Designing a minibinder against a DUF3783 domain protein

The surface this binder covers is largely helical, with a short strand and neighbouring loops, and it mixes hydrophobic side chains with many lysines and arginines. It belongs to a DUF3783 domain-containing protein from Peptoniphilus. The binder has 65 residues and four strands.

Target sequence: MKKLLAFGFDDDKKNLIKNSAKKFEIEARFLMTDDLGNSLGYLLGHKGFAAYKEKVSKIENLELIYFSDFDRDLLKTFLLDLKGKGLIISHKAVETKINVNWTLYHLLRQIEKERILLIKFNKLGTLVKKGQDKLREGYNKDLEKLIEEALELRKPPLKEEILNRTISELEKIL

Starting binder sequence: MTLDFDDGSYTLYVDFDFTDDDGTETLTIIFRYRRDATGDEFERTFTFDLDTGELLDDYISDPPP

All structures and binding effects here are computed predictions, not measurements. Each step mutates the baseline, the best design so far, and mutations carry forward only if they improve on it.

1. Is P63->V a gain-of-affinity substitution? Prediction: Yes, affinity improves. Position 63 lies in the binder's tail, where neither proline nor valine makes lasting contact with the target, so the contacts do not explain the gain. V63 enters the baseline.

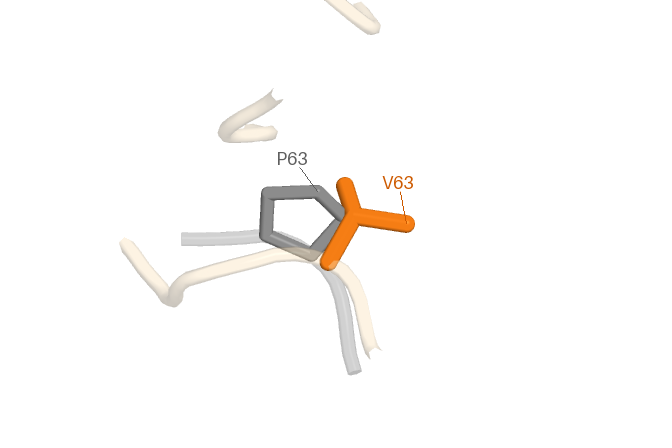
P63->V, with the old side chain gray and the new one orange; target residues, blue in close-ups, are too distant to appear here. Dashes in these pictures mark polar contacts in a single prediction; a bond that most other predictions lack is treated as absent in the text.

2. How does D15->E + L50->G stack up against the baseline on binding? Prediction: Far behind it. In the first strand, D15 grazes target R154, which E15 does not. Loop residue L50 rests against target K129, and glycine gives up that contact. The backbone hydrogen bond from binder L12 to target L158 also disappears. Lost packing and a looser loop are plausible causes, but neither mutation is tested alone.

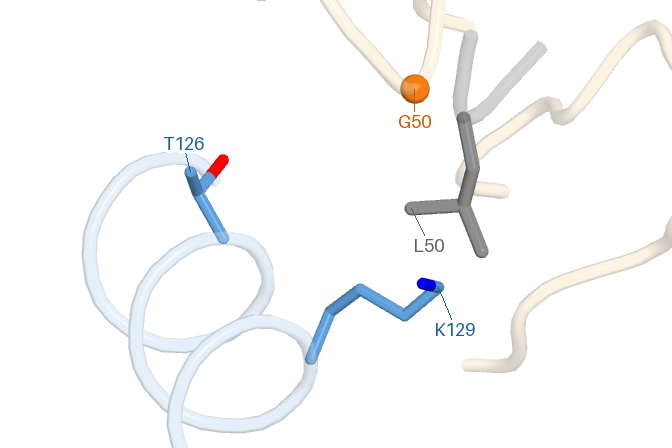
L50->G beside target T126 and K129.

3. Does L12->M + F18->K make the binder stick better to the target? Prediction: No, binding is much worse. In the baseline's first strand, L12 forms a backbone hydrogen bond with target L158, and F18 covers target G125 and V128. The variant cannot be placed reliably, so its contacts are unknown. A lysine may suit that nonpolar patch poorly, especially beside target K129, though M12 could contribute too.

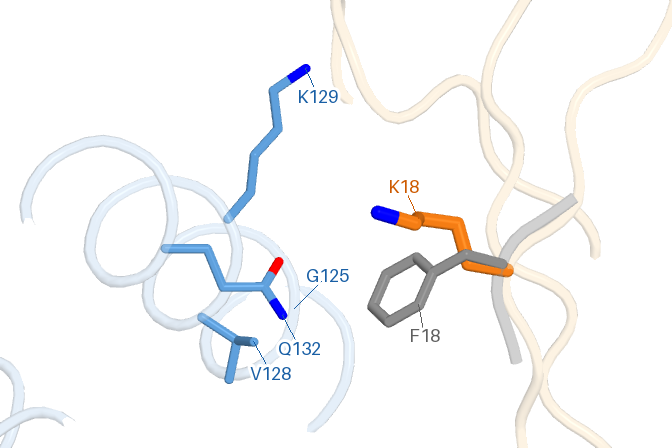
F18->K with target G125, V128, K129 and Q132.

4. Up, down or flat: how does F18->Y affect binding? Prediction: Up. The ring still covers target G125 and V128, now also lies against K129, and gains a hydrogen bond to the G125 backbone. Glycine leaves the helix backbone exposed, which probably suits a flat ring bearing a hydroxyl. Y18 joins the baseline.

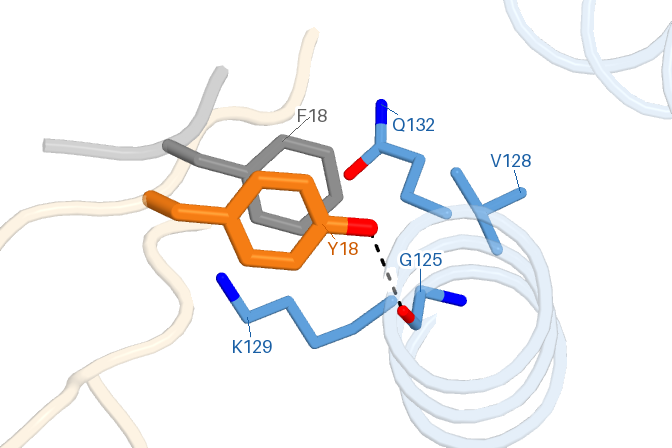
F18->Y with target G125, V128, K129 and Q132.

5. Does L3->F + F16->W make this a better binder? Prediction: No, it is about the same. Loop residue F3 reaches target K113, where leucine had no steady partner. In the first strand, W16 keeps phenylalanine's contacts with target F121, L124, L151 and R154, but not G125. Binder residues 11 to 13 let go of target P157 and L158, so gains and losses may cancel. The baseline stands.

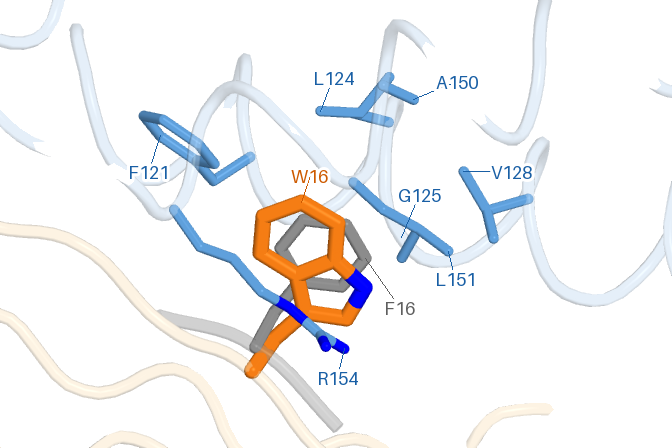
F16->W among target F121, L124, L151 and R154.

6. Should F5->H + L12->W + Y33->F be considered a downgrade from the baseline? Prediction: Yes, a downgrade. W12 adds packing against target L117, F121 and L158. However, H5 loses the loop's hold on target W102, H106 and Q110, and F33, in the second strand, loses tyrosine's hydrogen bond and packing with target E114. These losses seem to outweigh the new hydrophobic contact, although their shares cannot be separated.

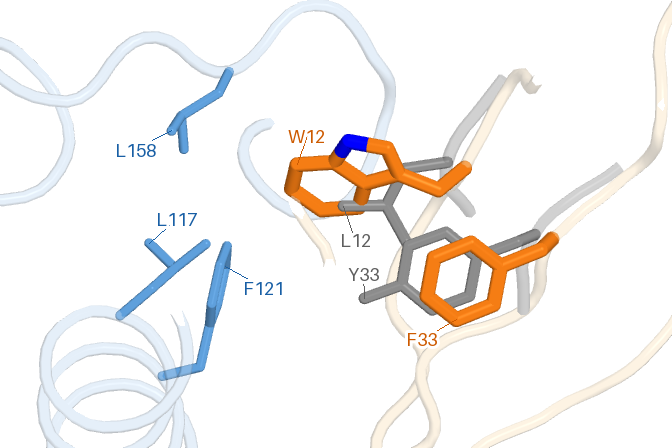
L12->W + Y33->F with target L117, F121 and L158, the old binder overlaid on the new pose.

7. Is E54->Y a gain-of-affinity substitution? Prediction: No, it sharply reduces affinity. Binder E54 sits in a loop just within reach of target K83, while tyrosine finds no stable partner. Binder D6 and D15 also lose contacts with target T103 and R154, respectively. Removing an acid near a lysine may cost more attraction than so light a contact suggests.

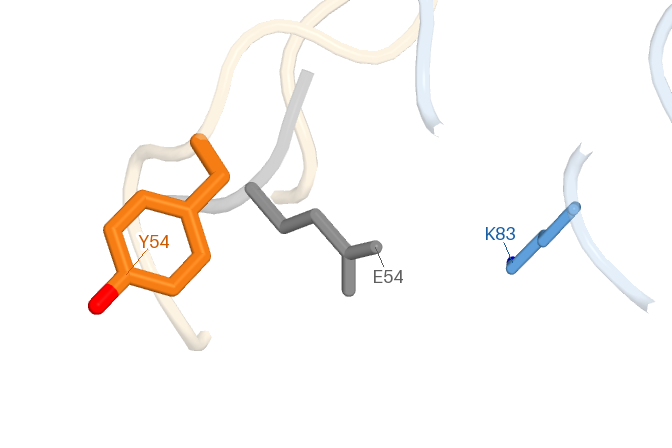
E54->Y near target K83.

8. How does D4->E compare with the baseline on binding? Prediction: Roughly level. Loop residue D4 only brushes target H106, and the longer glutamate settles against nothing. The charge is preserved and there appears to be little to lose. D4 stays.

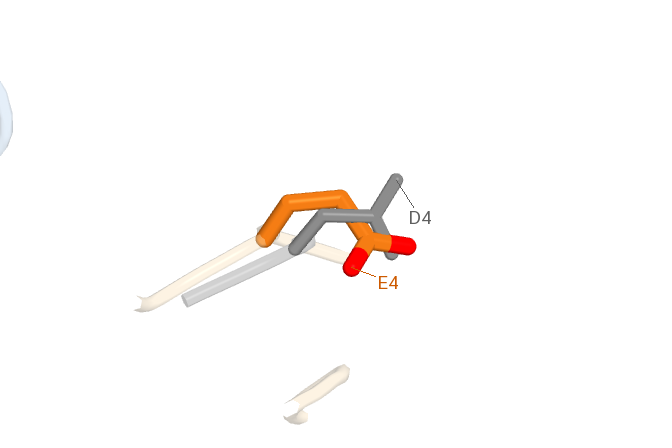
D4->E, with no target residue near enough to draw.

9. Does M1->F help the binder stick to the target? Prediction: No, it makes binding worse. Both residues lie against target L117 and L158 and form a backbone hydrogen bond with L158. The difference appears elsewhere, as binder residues 11 to 13 lose their contacts with target P157 and L158. The rigid ring may be harder to accommodate beside that target loop than flexible methionine.

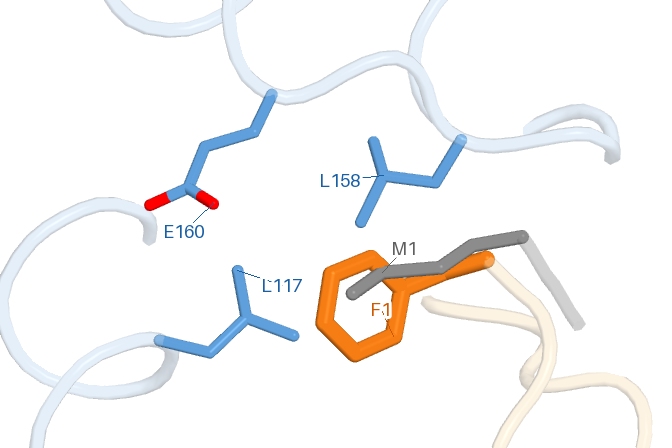
M1->F with target L117, L158 and E160.

10. Up, down or flat: what does D7->N + Y59->F do to binding? Prediction: Down. In the fourth strand, F59 settles against target L75 and V94, whereas tyrosine only skimmed R72 and L75. But N7 loses the loop's hydrogen bond to target W102, and binder M1 parts from target L158. Aspartate may be the better acceptor for the tryptophan NH, though the paired mutations leave the cause uncertain.

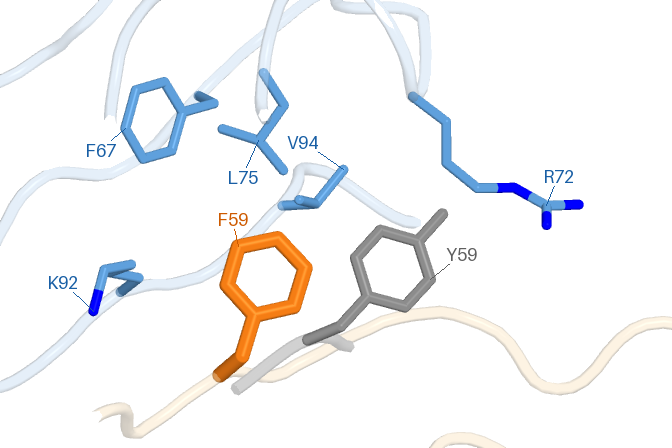
Y59->F with target R72, L75, K92 and V94.

11. Does E25->R make this a better binder? Prediction: No, a much worse one. E25, in the second strand, forms a salt bridge with target K129. Arginine puts a positive charge beside that lysine, and binder L12 loses its backbone bond to target L158. A new salt bridge to target D133 apparently cannot make up for turning attraction into repulsion.

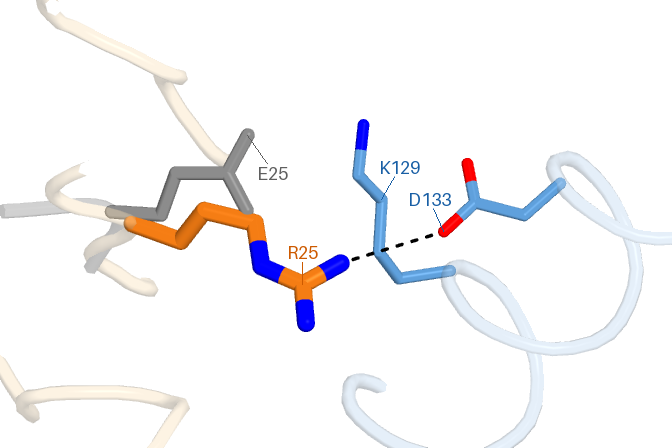
E25->R with target K129 and D133.

12. Should L3->F + D6->G + F16->W be considered a downgrade from the baseline? Prediction: No, an upgrade. F3 lies against target K113 and L117, and W16 sits among target F121, L124, L151 and R154. G6 gives up hydrogen bonds to target T103 and most contact with H106, but removes a negative charge close to the target's own E54. Only D6->G distinguishes this variant from step 5, so it makes the difference in this setting, perhaps by easing repulsion or freeing the loop. All three mutations are kept.

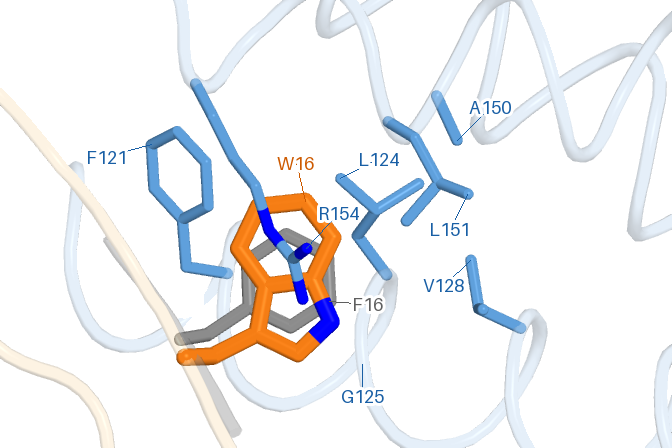
F16->W with target F121, L124, L151 and R154.

13. Is F5->W + D7->R + E25->D a gain-of-affinity combination? Prediction: No, it reduces affinity. W5 touches target W102 and Q110, as phenylalanine did. R7 trades the hydrogen bond to target W102 for contact with I98, and D25 loses the salt bridge to target K129, presumably because it is too short. Either polar loss could matter.

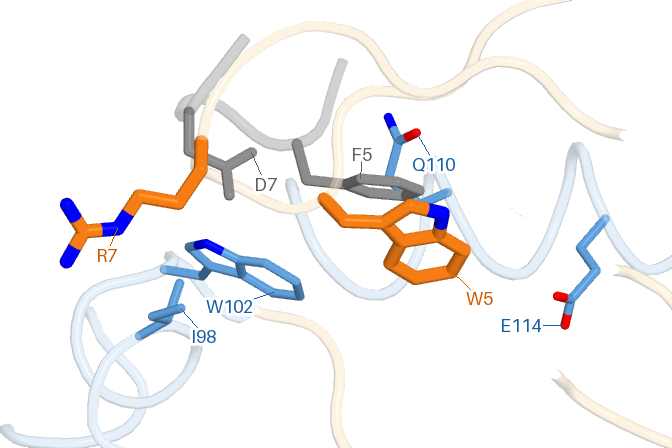
F5->W + D7->R with target I98, W102, Q110 and E114, the old binder overlaid on the new pose.

14. How does Y33->H stack up against the baseline on binding? Prediction: Behind it. Histidine hydrogen-bonds to both target Q110 and E114, where tyrosine bonded only to E114. Yet binder F3 leaves target L117, and binder R44 and D58 lose their links to target K92. Engaging the shorter side chain may shift the binder at the expense of other contacts.

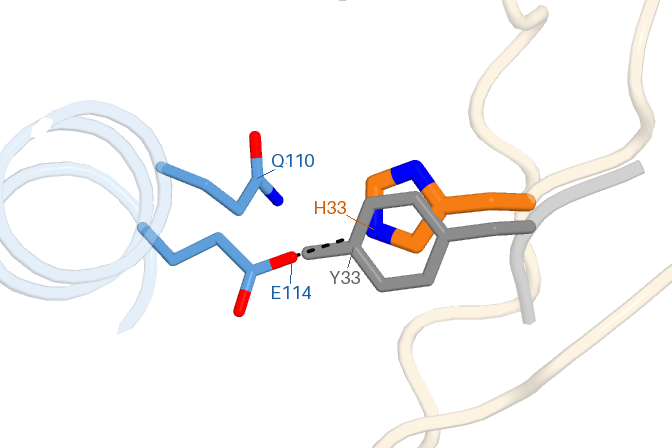
Y33->H with target Q110 and E114.

15. Does G6->Q + W16->Q make the binder stick better? Prediction: No, binding is far worse. Q6 restores hydrogen bonds to target T103 and touches W102 and H106. Q16 keeps target F121 and bonds to the A150 backbone, but abandons L124, L151 and R154. Binder Y18 also loses its hydrogen bond to target G125. Underfilling the hydrophobic site is a likely cause, though it is not isolated here.

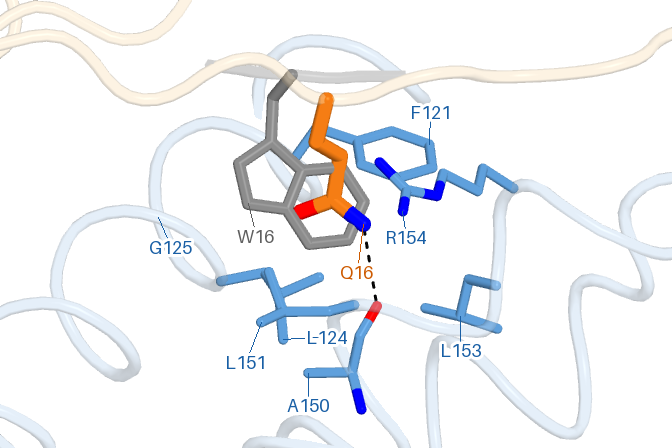
W16->Q with target F121, L124, A150, L151 and R154.

16. Up, down or flat: how does Y59->D affect binding? Prediction: Flat. Y59 has no steady partner in this baseline, while aspartate forms a salt bridge with target R72. Surface salt bridges compete with water and often yield little, which may be the case here. The mutation is not kept.

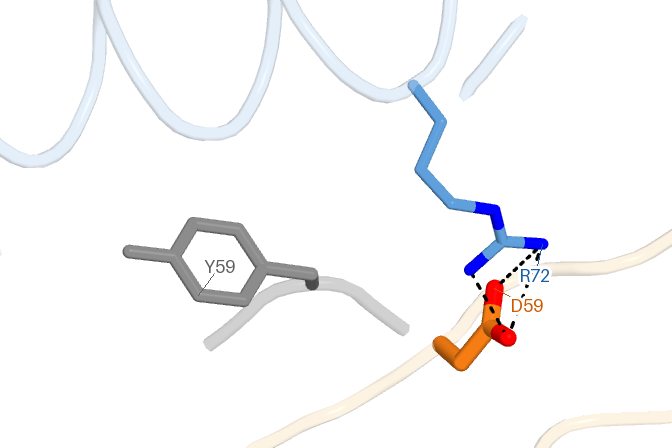
Y59->D with target R72, the old binder overlaid on the new pose.

17. Does Y59->F + I60->N make this a better binder? Prediction: Yes, it does. Before, the pair offered only I60's glancing contact with target V94. Now F59 rests against target R72, L75 and V94, while N60 lies on A93 and V94 and hydrogen-bonds to the V94 backbone. Binder D62 also bonds to the backbone of target I98. The fourth strand seems better seated, though neither mutation can be credited alone. Both are kept.

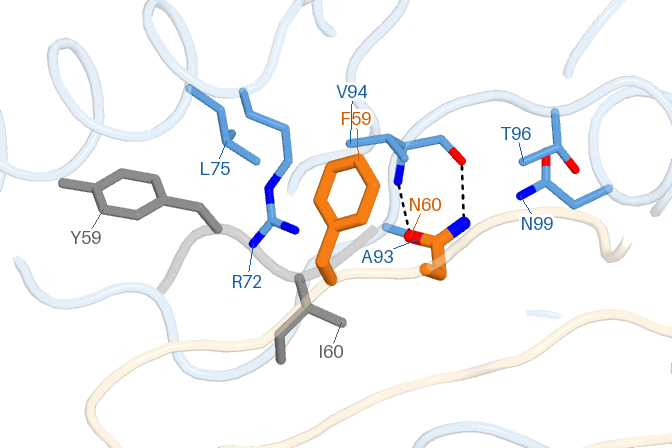
Y59->F + I60->N with target R72, L75, A93 and V94, the old binder overlaid on the new pose.

18. Should F42->Y be considered a downgrade from the baseline? Prediction: No, essentially a lateral move. This third-strand ring stays against target I98 and W102 and adds a hydrogen bond to N99. Binder M1 loses its backbone bond to target L158, and binder F3 leaves target Q110 and E114, possibly offsetting the gain. F42 stays.

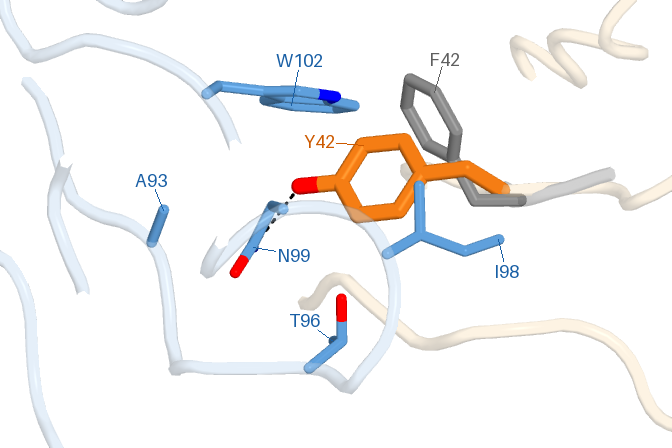
F42->Y with target I98, N99 and W102.

19. Is G6->S + F31->Y + F48->L a gain-of-affinity combination? Prediction: No, it greatly reduces affinity. S6, like glycine, makes only faint contacts. In the second strand, Y31 gains hydrogen bonds to the backbone of target E114 and L118 but loses F121. In the third, L48 keeps target N122 but loses L118. A hydroxyl in a hydrophobic patch and thinner packing beside it could both be costly.

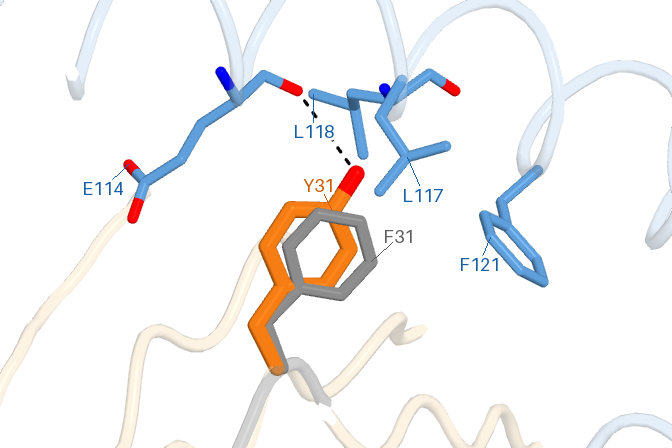
F31->Y with target E114, L117, L118 and F121.

The best design overall comes from step 17 and is predicted to bind far better than the start. It carries L3->F + D6->G + F16->W + F18->Y + Y59->F + I60->N + P63->V.

Final binder sequence: MTFDFGDGSYTLYVDWDYTDDDGTETLTIIFRYRRDATGDEFERTFTFDLDTGELLDDFNSDVPP

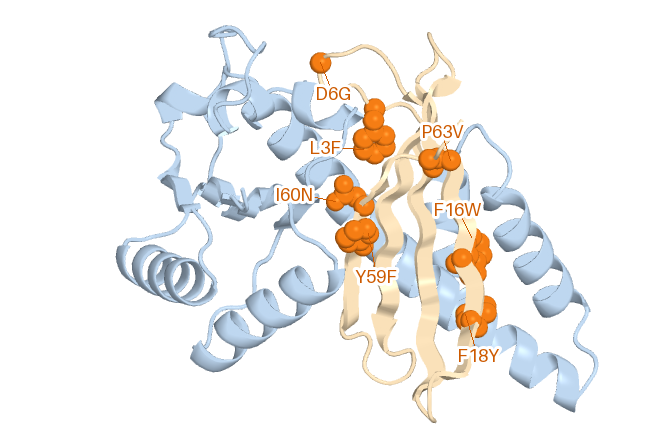
The final complex, with the target pale blue, the binder pale orange and side chains that differ from the start as orange spheres.

The predictions favor a hydrophobic binder face over target L117, L118, F121, L124 and L151, supplied by V14, I29, F31, F46, F48 and an aromatic residue at 16, either phenylalanine or tryptophan. They prefer tyrosine at 18 over target G125, methionine at 1 beside target L158, and F59 with N60 around target V94. Glycine is favored at 6 alongside F3 and W16, and valine at 63 for reasons the contacts do not reveal.

Around that face, they favor keeping matched polar partners: binder E25 with target K129, binder E54 near target K83, binder Y33 with target E114 and, less certainly, binder D7 with target W102. They argue against a positive charge beside target K129 and, from combined mutations only, against smaller or more polar side chains at binder positions 16, 31, 48 and 50. An extra hydrogen bond or salt bridge is not enough by itself to improve predicted binding, particularly when existing contacts are lost along the way.